Minibinder variants against a BMC domain-containing protein

The starting design is a 64-residue minibinder that lays two helices across a mostly helical face of its target, a BMC domain-containing protein. All structures and effects on binding here are a model's predictions, presumably reasonable but not measured.

Target sequence: MKKRIINAPTPDILAMLKRRMPGEFRSRLDLIRIDAIGLLILPVPDLYFYADVASKSANVVVSEIFGSCPQHITTLAIFGEVAAVHEAMRIIEEDDNQF

Starting binder sequence: SPEEIAAEIRMYREFRGRVERIYERRARRMAEAGVDPEELRAFVEAGERVLASYDQDIRERLAQ

On the binder's first helix, F15, V19 and I22 surround target F49, while R18, R26 and R29 form salt bridges with acidic target residues. The second helix runs past target D52, K56 and S57. Each variant is made from the running best and compared with it.

Changing I to K at position 22, in the first helix, is predicted to impair binding severely. I22 lies against target F49, I91, E94 and D95, and with lysine the model cannot place the binder reliably. Despite the nearby acids, burying a charge beside F49 and I91 is probably costly.

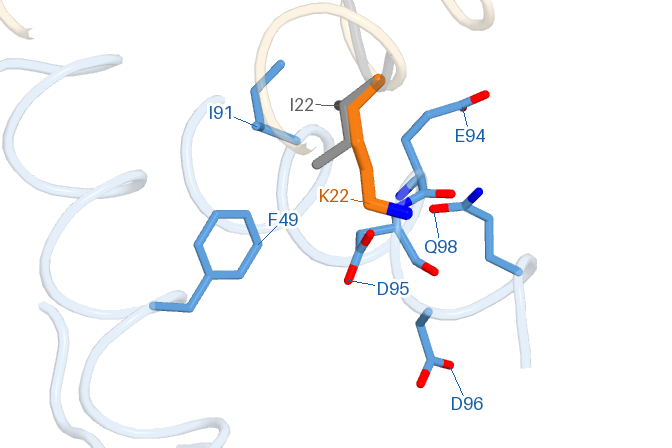
I to K at position 22 (old side chain gray, new orange), overlaid on the earlier pose near target F49, I91, E94 and D95 (blue). In every panel, a dashed line is a polar contact in that particular model; the discussion ignores those that don't recur across predictions.

Further along that helix, R to Q at position 29 is expected to reduce affinity. R29 forms a salt bridge with target E94, which neutral glutamine cannot reproduce, and the variant's pose is uncertain.

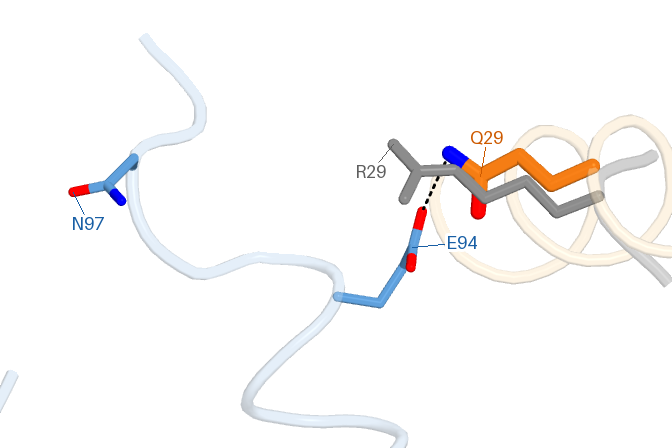
R to Q at position 29, with target E94 and N97.

With Y to E at position 54, in the second helix, the design is much less likely to bind, by the model. Y54 hydrogen-bonds to target D52 and rests against D52 and K56. No dependable pose emerges with glutamate, which removes the ring and would presumably repel D52.

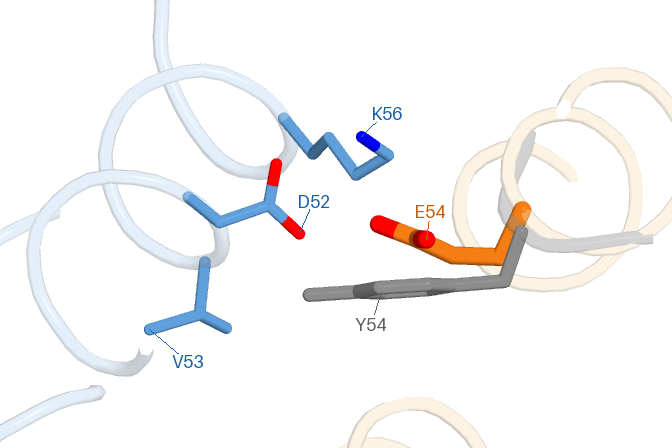
Y to E at position 54, overlaid on the earlier pose beside target D52 and K56.

Changing F to V at position 15 is expected to reduce affinity sharply. The F15 ring meets target Y48, F49 and D52. The variant has no trustworthy pose, and valine is probably too short to cover this aromatic patch.

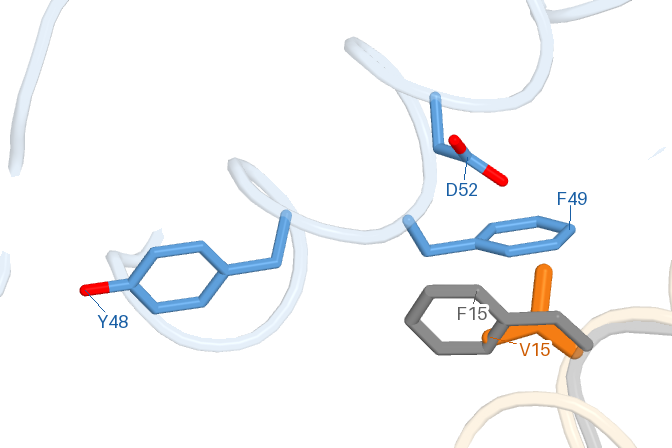
F to V at position 15, overlaid on the earlier pose near target Y48, F49 and D52.

Together, R to H at position 21 and A to K at position 46 are predicted to improve binding greatly. Neither original residue has a steady target contact. H21, in the first helix, only grazes target Q98. K46, in the second, lies against target S57, hydrogen-bonds to its backbone and forms a salt bridge with E87. The lysine is the likelier cause, though it is not tested alone. This variant becomes the running best.

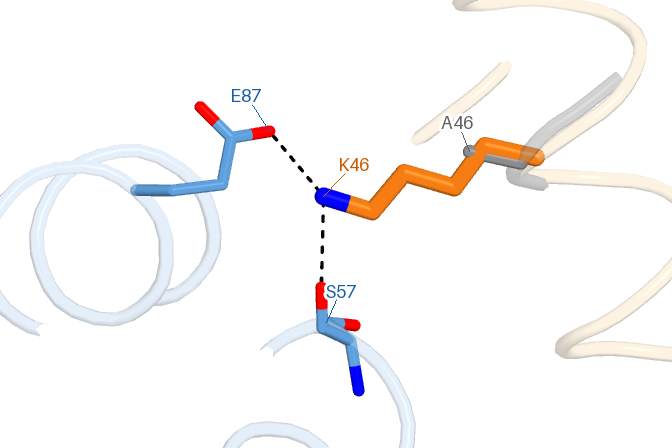
A to K at position 46, with target S57 and E87.

Combining I to V at position 22 with F to L at position 43 is expected to lower affinity substantially. V22 keeps target E94 and D95 but loses F49, and L43, in the second helix, gives up phenylalanine's contact with I91. Binder V50 gains contact with target S57, but binder Y23 loses its hydrogen bond to S57 and binder R25 its salt bridge to E94. The smaller side chains seem to loosen the fit, in unknown shares.

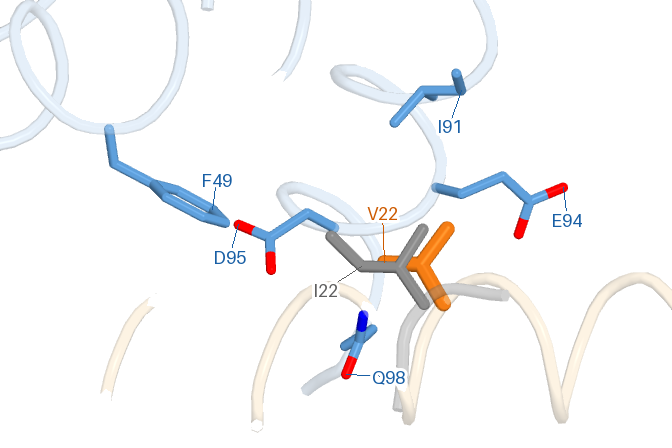
I to V at position 22, with target F49, I91, E94 and D95.

The model makes binding far less likely with Y to E at position 54 and D to R at position 57. Binder D57 sits near the like charge of target D52 but forms a salt bridge with K56. Arginine would trade that bridge for repulsion from K56, although no reliable pose shows this. E54 alone was already damaging, so the arginine's effect is unclear.

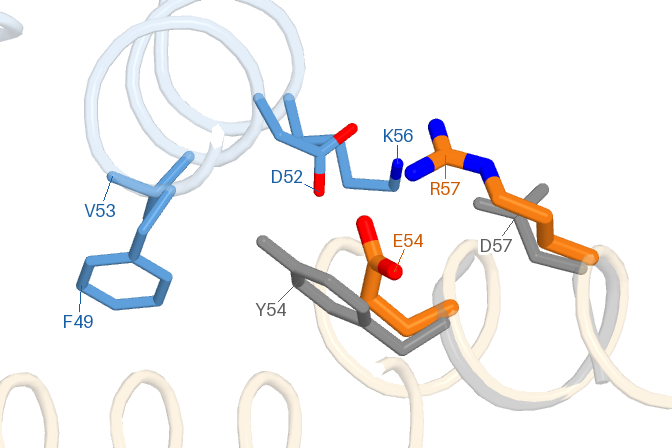
Y to E at position 54 and D to R at position 57, overlaid on the earlier pose near target D52 and K56.

Changing F to W at position 15 along with E to R at position 48 is expected to enhance affinity. In the running best, F15 touches target Y48 and F49, and the larger W15 reaches D52 as well. Position 48, in the second helix, has no steady contact either way. Broader ring coverage is a plausible explanation, though the added positive charge may contribute. Both changes are carried forward.

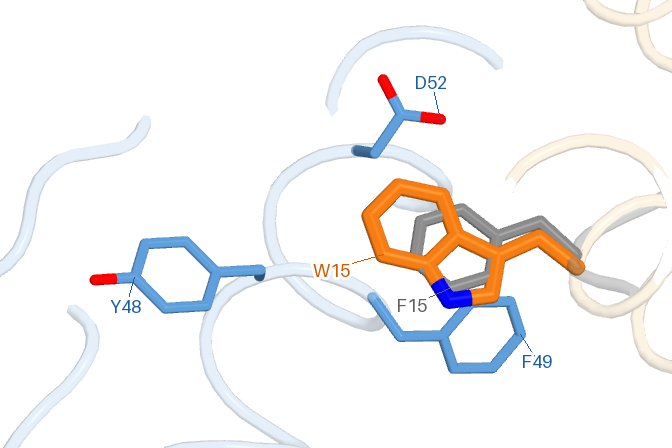
F to W at position 15, with target Y48, F49 and D52.

Predicted binding is about the same with R to T at position 26, in the first helix. R26 lies against target R90 and E94, close to the positive charge of R90, whereas threonine only skims them. Lost contact and relieved repulsion may cancel. The running best keeps R26.

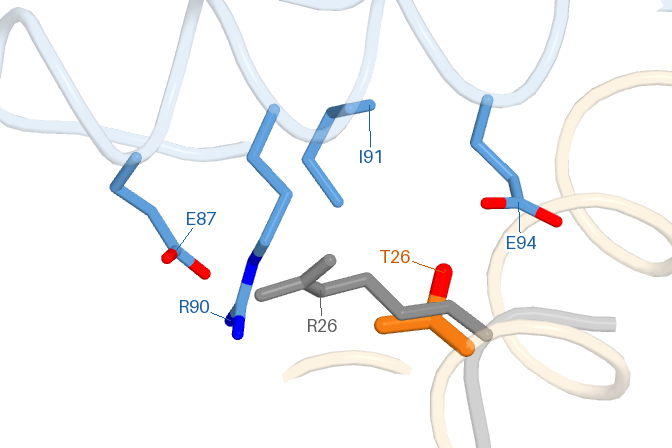
R to T at position 26, with target R90 and E94.

The pairing of V to Y at position 19 and R to D at position 26 is predicted to impair binding heavily. V19 fits against target F49 and V53, where tyrosine may be too bulky, and D26 could repel E94. The model settles on no convincing pose, and either change could be responsible.

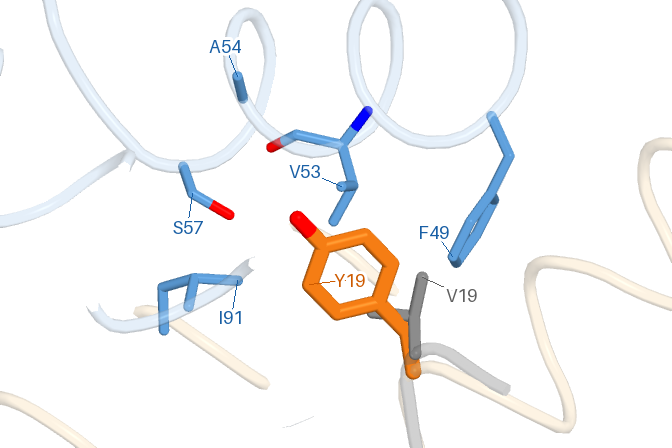
V to Y at position 19, overlaid on the earlier pose near target F49 and V53.

With R to S at position 26 and R to M at position 29, expected affinity falls steeply. Both arginines contact target E94, and without them the binder's placement is uncertain. Since T26 was tolerated and Q29 was not, losing the R29 salt bridge is the stronger suspect.

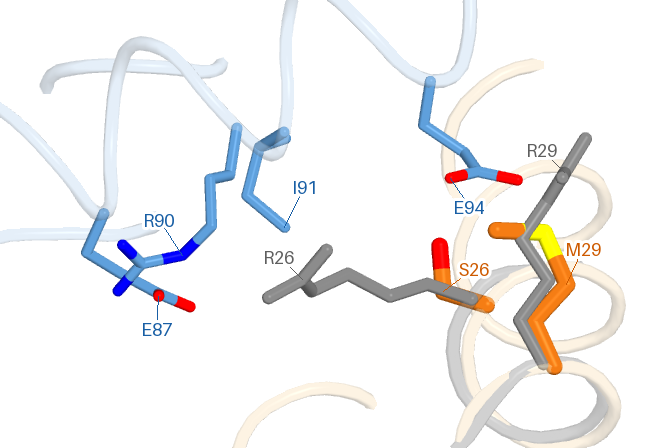
R to S at position 26 and R to M at position 29, overlaid on the earlier pose near target R90 and E94.

Changing W back to F at position 15, together with R to Q at position 18, leaves the design far less likely to bind, by the model. F15 retains target F49 but loses Y48 and D52. Q18, a turn along the first helix, still touches F49 but lacks arginine's salt bridge to D95. Both losses plausibly matter.

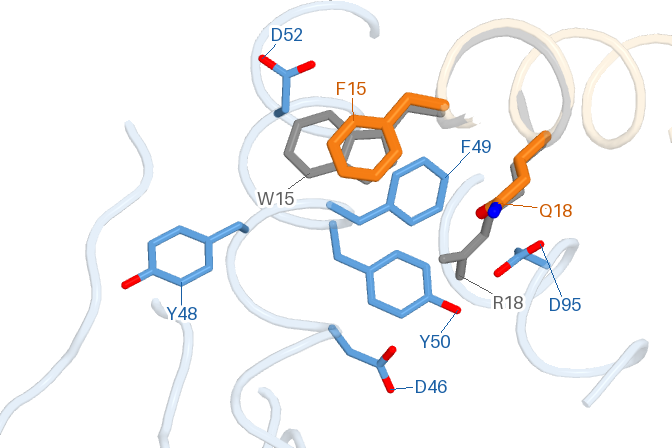
W to F at position 15 and R to Q at position 18, with target Y48, F49, D52 and D95.

Changing E to R at position 32, in the first helix, is predicted to improve binding. Neither residue touches the target steadily, so contacts do not explain the gain. Longer-range attraction to the target's acidic residues is one possibility. R32 joins the running best.

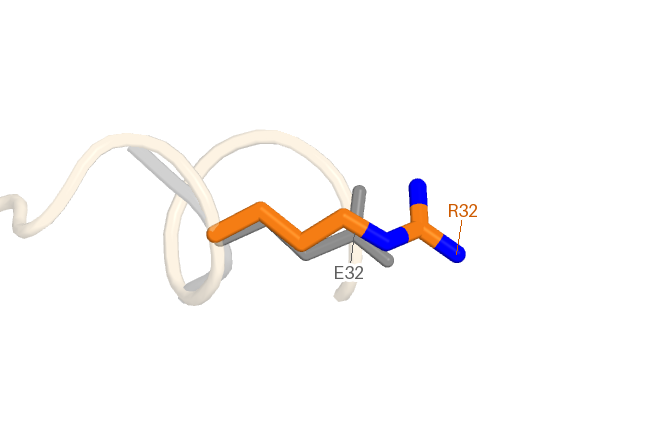
E to R at position 32, with no target residue close enough to draw.

Expected affinity is essentially unchanged by E to D at position 38. This second-helix position stays clear of the target and keeps its charge. The change is not kept.

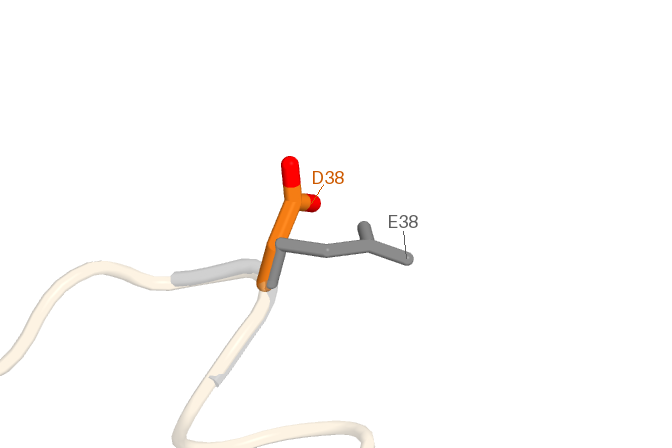
E to D at position 38, with no target residue close enough to draw.

Changing W to V at position 15 is predicted to impair binding markedly. Valine holds on to target F49 but loses Y48 and D52, and binder V19 loses contact with target V53. As with the earlier valine here, the patch appears to need a large ring.

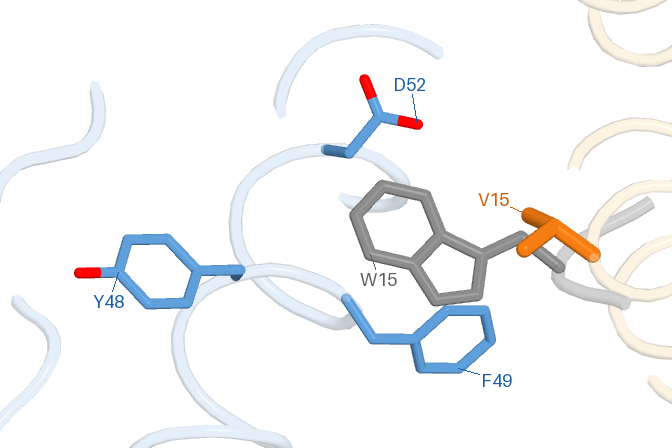
W to V at position 15, with target Y48, F49 and D52.

With E to A at position 14 and L to V at position 51, the design is about as likely to bind, by the model. These positions, one on each helix, have no steady target contact before or after. The running best stands.

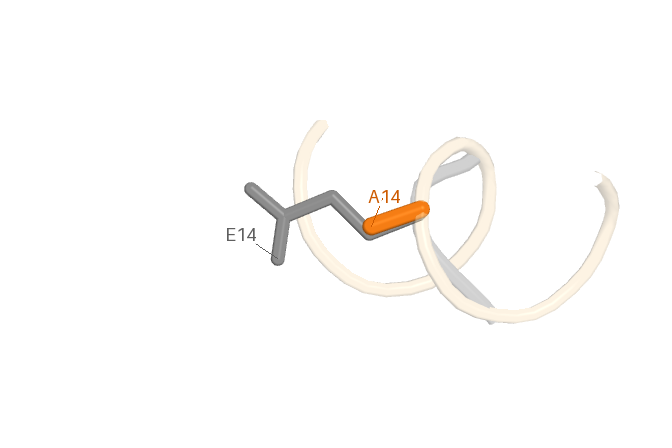
E to A at position 14, with no target residue close enough to draw.

Pairing V to A at position 19 with L to V at position 51 has little effect on predicted binding. Alanine only brushes target F49 and V53, where valine sat snugly, and position 51 remains out of contact. The extra contact from V19 therefore seems dispensable. Neither change is kept.

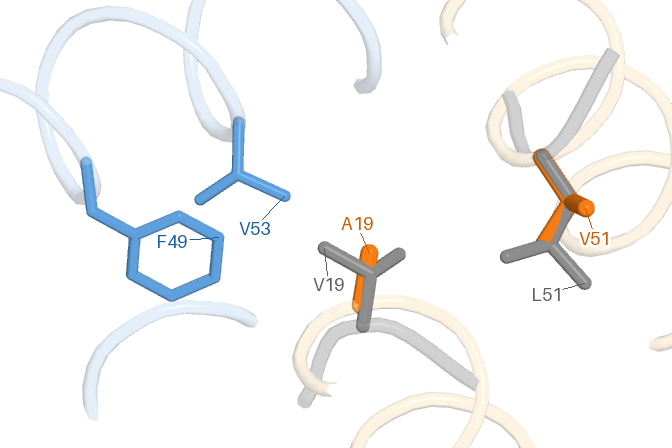
V to A at position 19 and L to V at position 51, with target F49 and V53.

The best design overall carries W15, H21, R32, K46 and R48. Its interface is modelled with confidence, and it is predicted to bind far better than the start.

Final binder sequence: SPEEIAAEIRMYREWRGRVEHIYERRARRMARAGVDPEELRAFVEKGRRVLASYDQDIRERLAQ

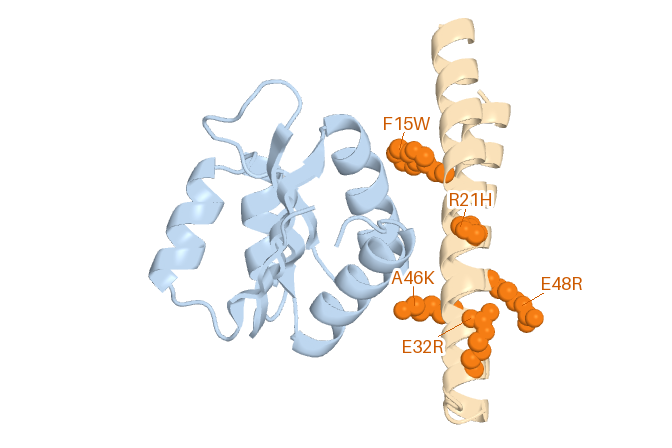
The final complex, with the target pale blue, the binder pale orange and side chains that differ from the start as orange spheres.

Against this target, the predictions favor a large aromatic at binder position 15 over target Y48, F49 and D52, isoleucine at 22 between F49 and I91, and tyrosine at 54 against D52 and K56. They favor positive side chains facing the acidic rim, most clearly R29 at target E94 and, on evidence from paired changes, R18 at D46 and D95 and K46 at E87. Binder F43 against target I91 and binder D57 against K56 seem worth keeping, though neither is changed alone, and R32 helps without direct contact. Position 19 accepts alanine, and 26 accepts threonine. The predictions argue against valine at 15, lysine at 22, glutamate at 54, a neutral residue at 29 and, less certainly, bulk at 19.